The target is a ferredoxin from Streptomyces, one of a family of small iron-sulfur proteins that carry electrons. Its site spans helices and loops, and combines exposed hydrophobic and aromatic side chains with several charged ones.

The target sequence is: MTWHIEVDQRACMGAGLCNGNLPDRFRLVGGKAEPTETGIEPDEDVLDAADYCPYRAIRITDMATGESLAAAD

The starting design is a helical minibinder of 76 residues: SDEERRRRMKRLMKMMKKKQDELLEEAKRTGKIEEAAEEFWRFGEEQVEKEGGSEDMREIAEEYFKALLKLLAKLQ

Predicted complex (target, then binder):
């Protein structure tokens, strides 16, 4: 089962909380976060990062079902 | 320790995000934008102090406050 990770570049303002807590999953590029890999095996720490993002910029989709696991509104 | 610091940081982020969500929803419902911002600022100061008042914790709280201000501005 694979999750797709995106960071909404319009919403992200580079708070850096995701990179600081999960440096193997996110990096800062040009002052905004990007996932290090866009397709990963399920990882609850990545869900936490999305939940705690102050801009709700991290999106996670379950690629098997198309279900949104974390979404920006 | 590094583990204890991570726990404090996660606790701060959880509390800040929860309160941010609550105040944003309240402001949407009531239109009381300035009151939401003021309450959130005080909340952040209290949480940072509870976690030891370190500069790292203050920077985290400030990121949530900046985000709330941007989200509140979209309501106007």

All structures here are computed, and every verdict on binding is a prediction drawn from a modeled interface, not a measurement.

The binder meets the target with its first and third helices. From helix 1, M13 and K14 rest against target Y52, K17 and D21 lie beside target R56, and Q20 reaches the backbone of target P54. From helix 3, I60, E63, Y64, A67 and K70 cover a surface formed by target M13, A15, L17, P54 and Y55. Each mutant is made from the running best and compared with it, beginning with this design.

The first mutant carries K17Q and E59S, and its predicted affinity is far lower. Binder K17 lies against target R56, one positive charge near another, while E59 on helix 3 has no steady partner. Glutamine might seem to relieve the repulsion, but the mutant cannot be placed reliably on the target, so there are no new contacts to explain the loss.

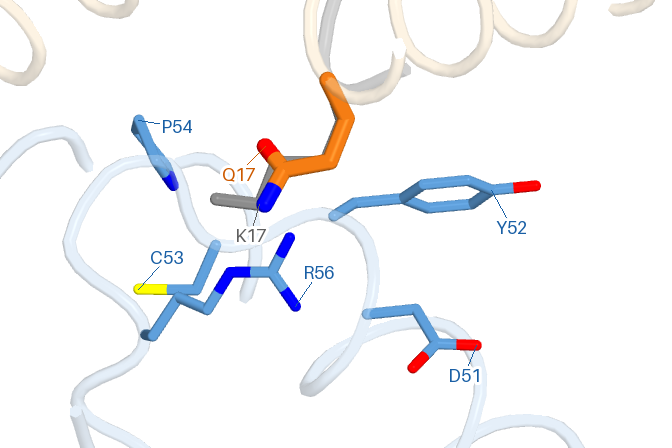
Binder mutation K17Q is shown with the old side chain in gray, the new one in orange and target residues, including D51, Y52 and R56, in blue. Throughout, dashed lines are the polar contacts of just the one model drawn; the discussion ignores those that don't recur across predictions.

With I60V and E63W, predicted affinity falls sharply. On helix 3, binder I60 touches target L17 and binder E63 touches target A15. Valine shortens one side chain and tryptophan greatly enlarges the other. Either could spoil the fit, though the mutant's position is too uncertain to tell.

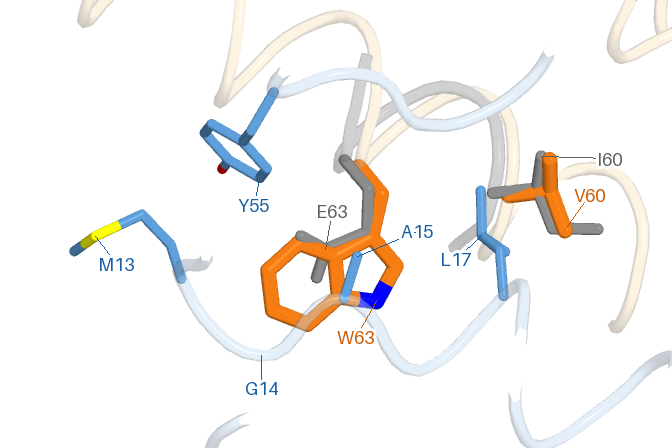
Binder mutations I60V and E63W appear near target A15, L17 and Y55.

The mutant with K17G and A67G is expected to be a weaker binder. Binder G17 trades side-chain contact with target R56 for a hydrogen bond from its own backbone. On helix 3, G67 only grazes target P54 and Y55, where the alanine methyl group sits snugly. New hydrogen bonds, from binder Q20 to target R56 and from binder E63 to target Y55, apparently do not offset the lost packing or glycine's tendency to loosen helices.

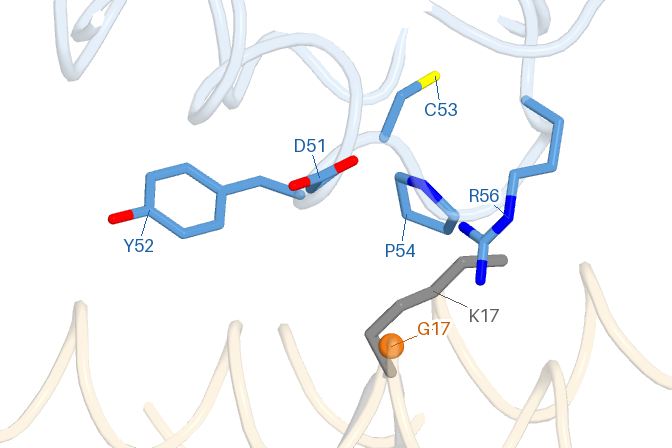
Binder mutation K17G is drawn with target Y52, P54 and R56.

Combining Q20W with K66Y is expected to hurt. Tryptophan leans on target P54 but gives up the glutamine's hydrogen bond to that residue's backbone. On helix 3, binder Y66 loses the lysine's faint contact with target Y55. Binder K17 and E63 also lose their packing against target R56 and A15, respectively, which suggests that the bulkier pair shifts the interface.

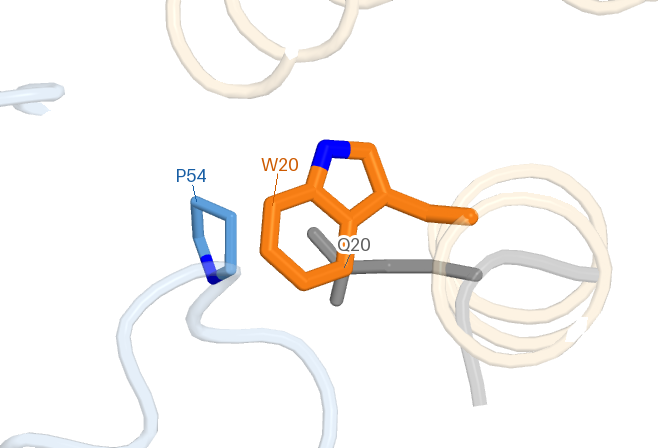
Binder mutation Q20W is shown beside target P54.

Together, K17Q and L68F are predicted to destabilize the complex severely. The lysine beside target R56 is again removed, and no dependable arrangement of the two proteins emerges. Binder L68, on helix 3, has no steady target contact, so any effect of phenylalanine may be indirect.

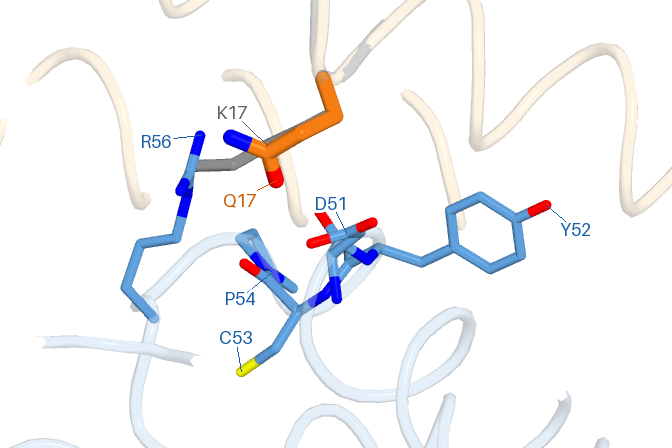
Binder mutation K17Q is seen with target D51 through P54 and R56.

Predicted affinity is much lower with A67Y and K70L. In the running best, binder A67 fits against target P54 and Y55, and binder K70 lies along target M13 and Y55. A tyrosine ring may be too large for the space a methyl group fills, but the mutant has no clear binding mode in which to check this.

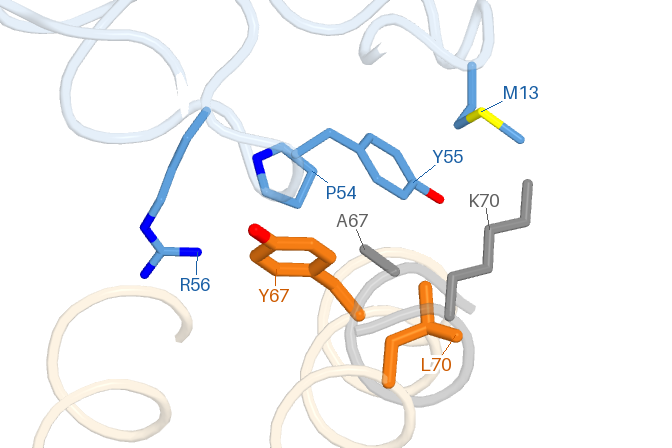
Binder mutations A67Y and K70L are drawn with target M13, P54 and Y55.

A mutant bearing K17Q and K70Q is expected to be a far weaker binder. The two lysines touch the target from different helices, K17 at target R56 and K70 at target M13 and Y55. Glutamine offers less hydrocarbon for such contacts, which may matter, although the modeled complex is unreliable.

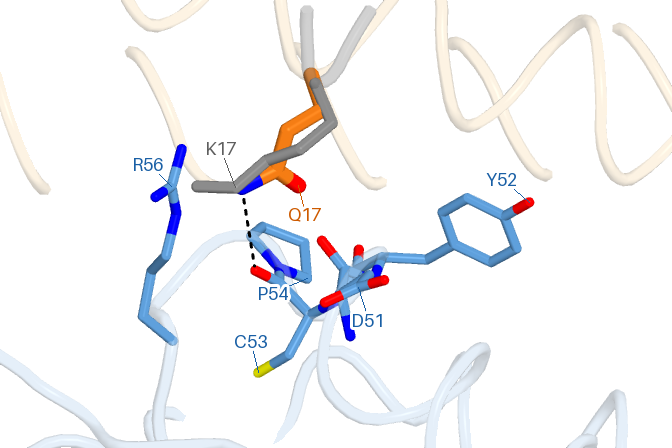
Binder mutation K17Q appears alongside target Y52, C53 and R56.

When K17Q is paired with K70P, predicted affinity again falls steeply. The same contacts are at stake, and proline, lacking a backbone amide hydrogen, may also distort helix 3. Like the earlier K17Q mutants, this one has no trustworthy placement. That casts suspicion on the shared mutation without isolating it.

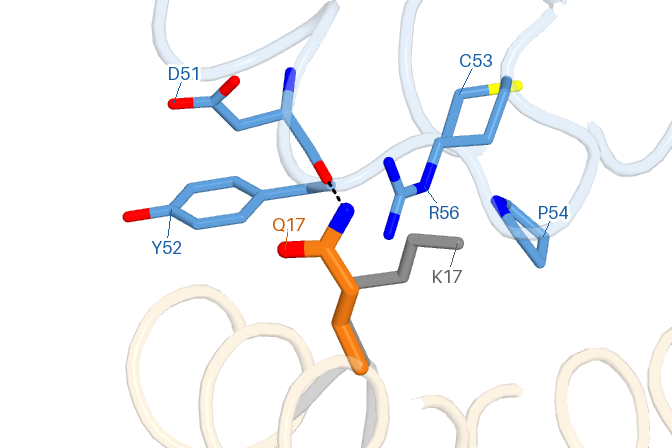
Target D51, P54 and R56 are shown around binder mutation K17Q.

With E63L and K70H, predicted affinity rises sharply. Where binder E63 touches target A15, the new leucine rests against target L17. Histidine keeps the lysine's contacts with target M13 and Y55, while binder K17 stops pressing against target R56 but remains nearby. Replacing a carboxylate with hydrocarbon beside a nonpolar patch is a plausible source of the gain, though the histidine ring may also suit its aromatic neighbor. Both mutations are carried forward in the new running best.

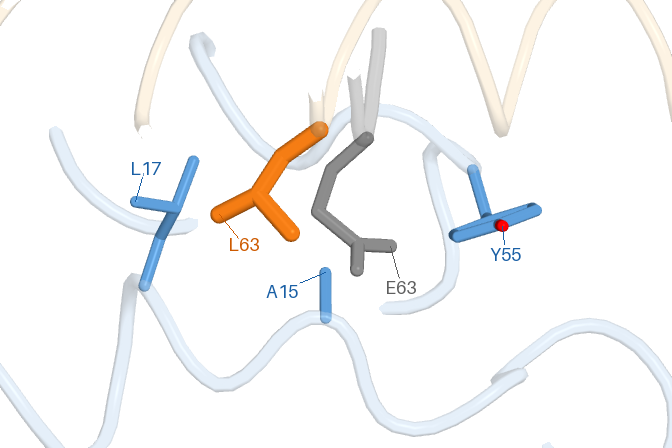
Binder mutation E63L is shown with target A15, L17 and Y55.

Adding Q20I and A67Y is expected to hurt badly. Isoleucine cannot make the glutamine's side-chain hydrogen bond to the backbone of target P54, and tyrosine again replaces the small residue facing target P54 and Y55. Crowding at binder position 67 would fit both A67Y results, but how this mutant docks is unresolved.

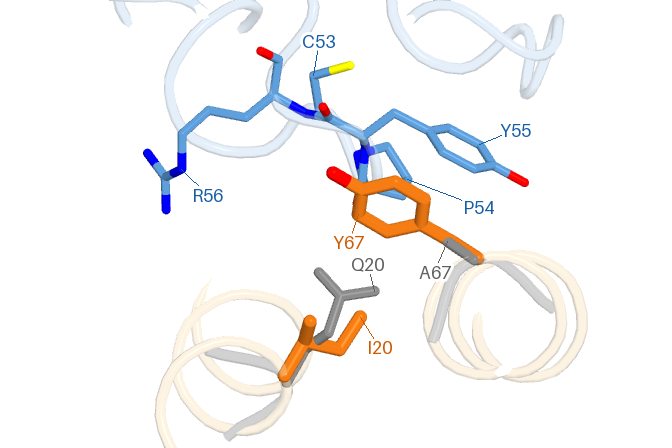
Binder mutations Q20I and A67Y are laid onto the earlier design's pose near target P54, Y55 and R56.

The combination of L63N and L68F has a far lower predicted affinity. Binder N63 forms a hydrogen bond to the backbone of target A15 but loses the leucine's contact with target L17. Binder F68, like L68, has no steady partner, and binder Q20 gains packing against target P54. The result suggests that hydrophobic contact is worth more at position 63 than a hydrogen bond, although L68F may share the blame.

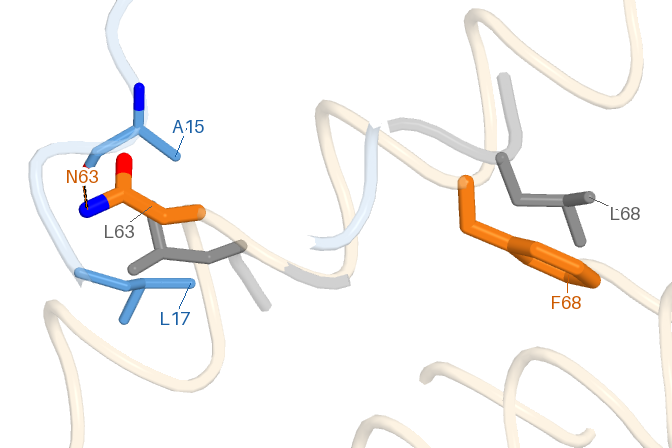
Binder mutations L63N and L68F appear with target A15 and L17.

Predicted affinity falls with K10Q and K17Y. On helix 1 of the running best, K10 forms a salt bridge with target D48, whereas glutamine merely brushes target Y52. Binder K17 touches target C53 and P54, while tyrosine spreads over target D51, Y52, C53 and R56 and hydrogen-bonds to R56 through its backbone. Binder Q20 also gains contacts with target P54 and R56, but binder M13 leaves target L17. The lost salt bridge and hydrophobic contact may outweigh these additions.

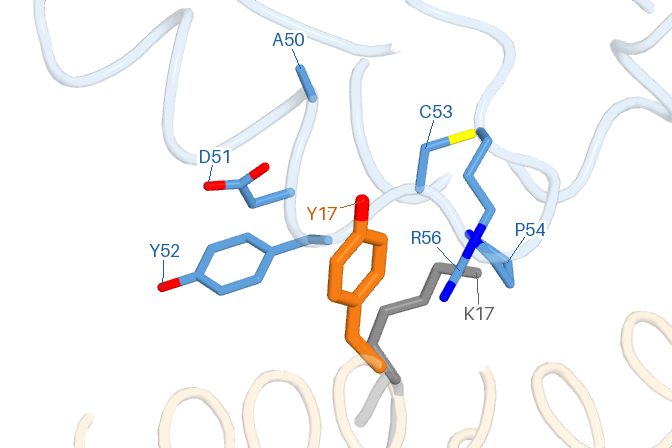
Binder mutation K17Y is drawn with target A50 through P54 and R56.

The K10N and A67R mutant is expected to be a much weaker binder. Asparagine lacks the charge for the salt bridge with target D48, and arginine puts a long, charged chain where alanine meets target P54 and Y55. Both are plausible liabilities, but the model gives no settled orientation for the mutant.

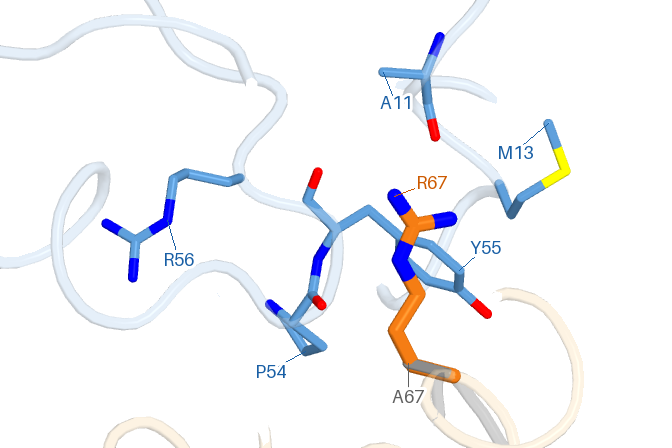
Binder mutation A67R is overlaid on the earlier design's pose beside target M13, P54 and Y55.

Introducing K17L and H70I is predicted to destabilize the complex greatly. The leucine contacts target Y52 in place of C53 and P54, and the isoleucine keeps target Y55 but loses target M13. Removing the positive charge near target R56 apparently fails to compensate for the altered packing.

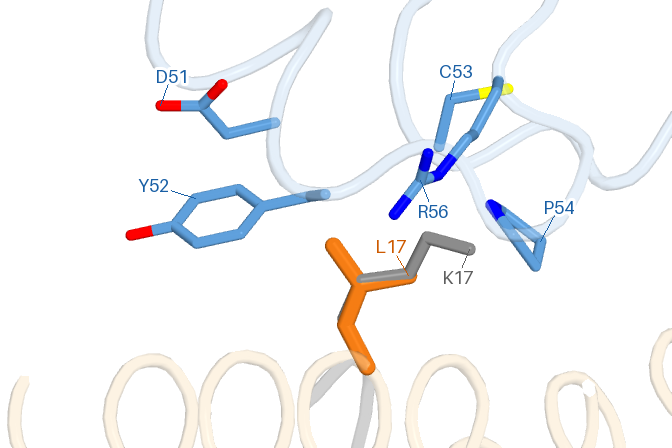
Binder mutation K17L is shown near target Y52, C53, P54 and R56.

For K17Y with A67R, predicted affinity is far lower. Both original residues touch target P54, and their replacements leave the binder without a reliable position. Since the earlier K17Y mutant retains a defined interface, arginine at binder position 67 is the likelier cause.

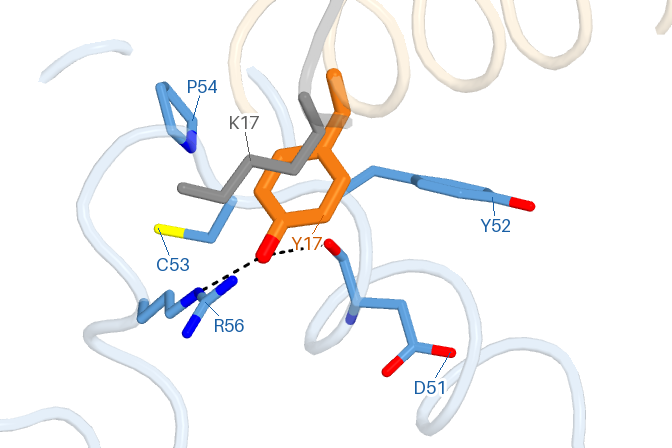
Binder mutation K17Y appears with target D51, Y52 and R56.

The pair M13L and Y64T is expected to hurt severely. Binder M13 lies against target L17 and Y52. Binder Y64 spans target L17 and P54 and hydrogen-bonds to the backbone of target Y52. Threonine is probably too short to do both jobs, and branched leucine may fit less well than flexible methionine, though the mutant's own contacts cannot be established.

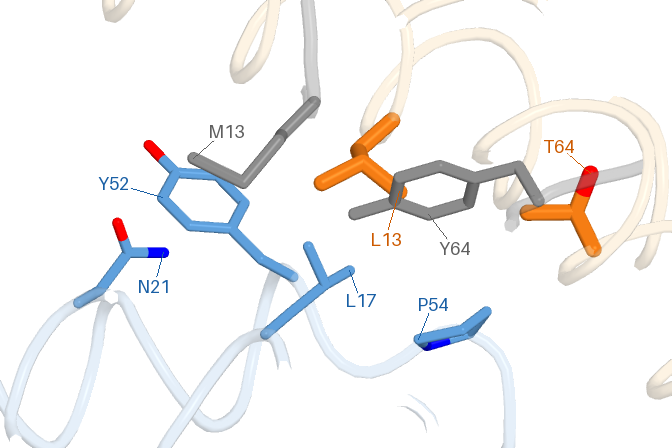
Binder mutations M13L and Y64T are drawn with target L17, N21, Y52 and P54.

With Y64E and H70V, predicted affinity falls a long way, and the docking is again uncertain. Glutamate puts a charge where the tyrosine ring meets nonpolar target L17 and P54, and valine has less reach than histidine toward target M13 and Y55. Loss of the ring at binder position 64 could explain both this result and the previous one.

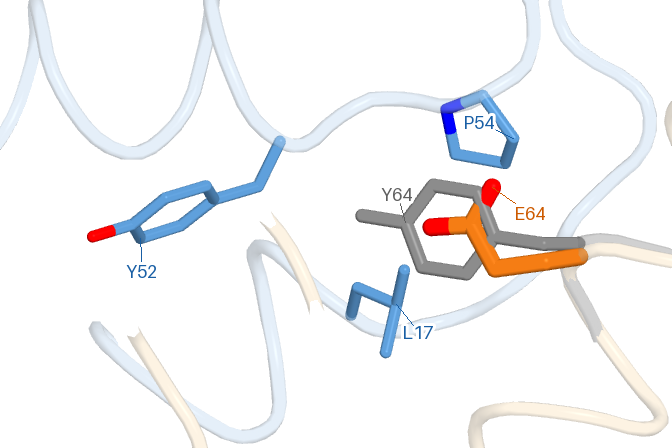
Binder mutation Y64E is shown among target L17, Y52 and P54.

The mutant with Q20L and K32R is expected to be a stronger binder. Leucine gives up the hydrogen bond to the backbone of target P54 and only skims that residue, while binder position 32, in a loop, has no steady target contact before or after. The gains appear elsewhere: binder K10 forms a salt bridge with target D45, binder K17 hydrogen-bonds to the backbone of target D51, and binder I60 regains contact with target L17. A small resettling of the binder may be responsible, though neither mutation can be credited alone. This mutant becomes the running best.

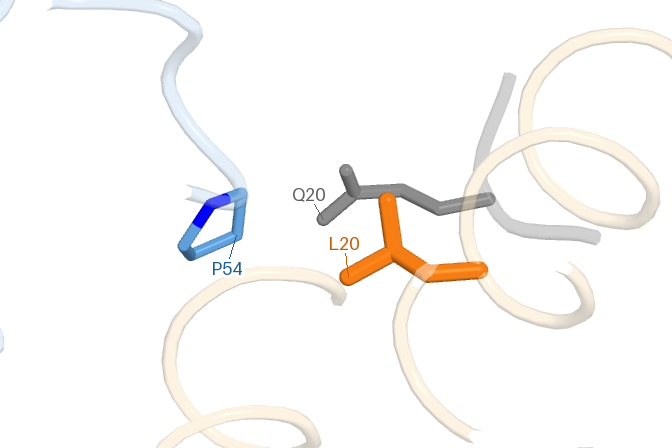
Binder mutation Q20L is seen next to target P54.

Predicted affinity is higher with K14S and V48A. Binder K14 rests on target Y52, which serine scarcely reaches, and position 48 on binder helix 2 has no steady target contact as either valine or alanine. The contacts do not explain the gain. Both mutations are kept.

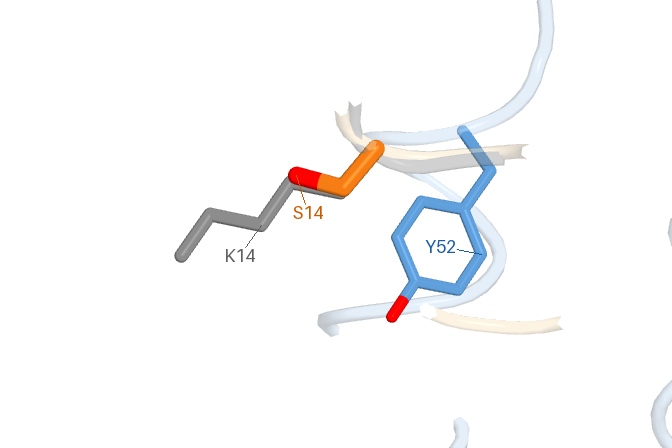
Binder mutation K14S is shown beside target Y52.

This last mutant is the best design overall, with a predicted affinity far higher than that of the start and a confidently modeled interface. It carries K14S, Q20L, K32R, V48A, E63L and K70H.

Its sequence is: SDEERRRRMKRLMSMMKKKLDELLEEAKRTGRIEEAAEEFWRFGEEQAEKEGGSEDMREIAELYFKALLHLLAKLQ

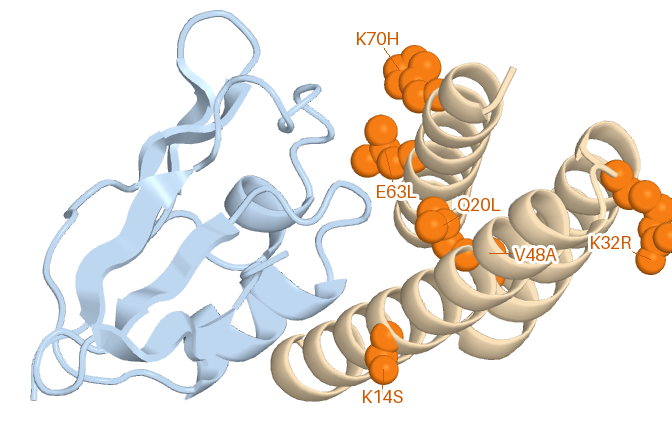
The whole final complex is shown with the target in pale blue, the binder in pale orange and the side chains that differ from the start as orange spheres.

For this target, the predictions favor a hydrophobic cluster around target L17, supplied by binder M13, I60, L63 and Y64. Binder M13 also reaches target N21 and Y52, and Y64 combines contact with target P54 and a hydrogen bond to the backbone of target Y52. At binder position 63, designs with leucine fare better than those with glutamate, asparagine or tryptophan. Facing target P54 and Y55, position 67 appears to need the small side chain of alanine, since mutants with glycine, tyrosine or arginine all lose predicted affinity. Binder H70 and L71 also lie against target Y55, with histidine adding a hydrogen bond.

Around this center, the predictions favor salt bridges from binder K10 to a target aspartate, D45 in the final model, and from binder D21 to target R56. They also favor lysine at binder position 17 despite its nearness to target R56. It lies along target Y52, C53 and P54 and hydrogen-bonds to the backbone of target D51, and every mutant replacing it is expected to be a weaker binder. By contrast, the long side chain of binder K14 and the hydrogen bond of binder Q20 appear dispensable.

Because the mutations come in pairs, these preferences remain inferences. Taken together, the predictions argue against adding bulk at binder position 67, removing the ring at 64, placing polar side chains at 63, and giving up the lysines at 10 and 17.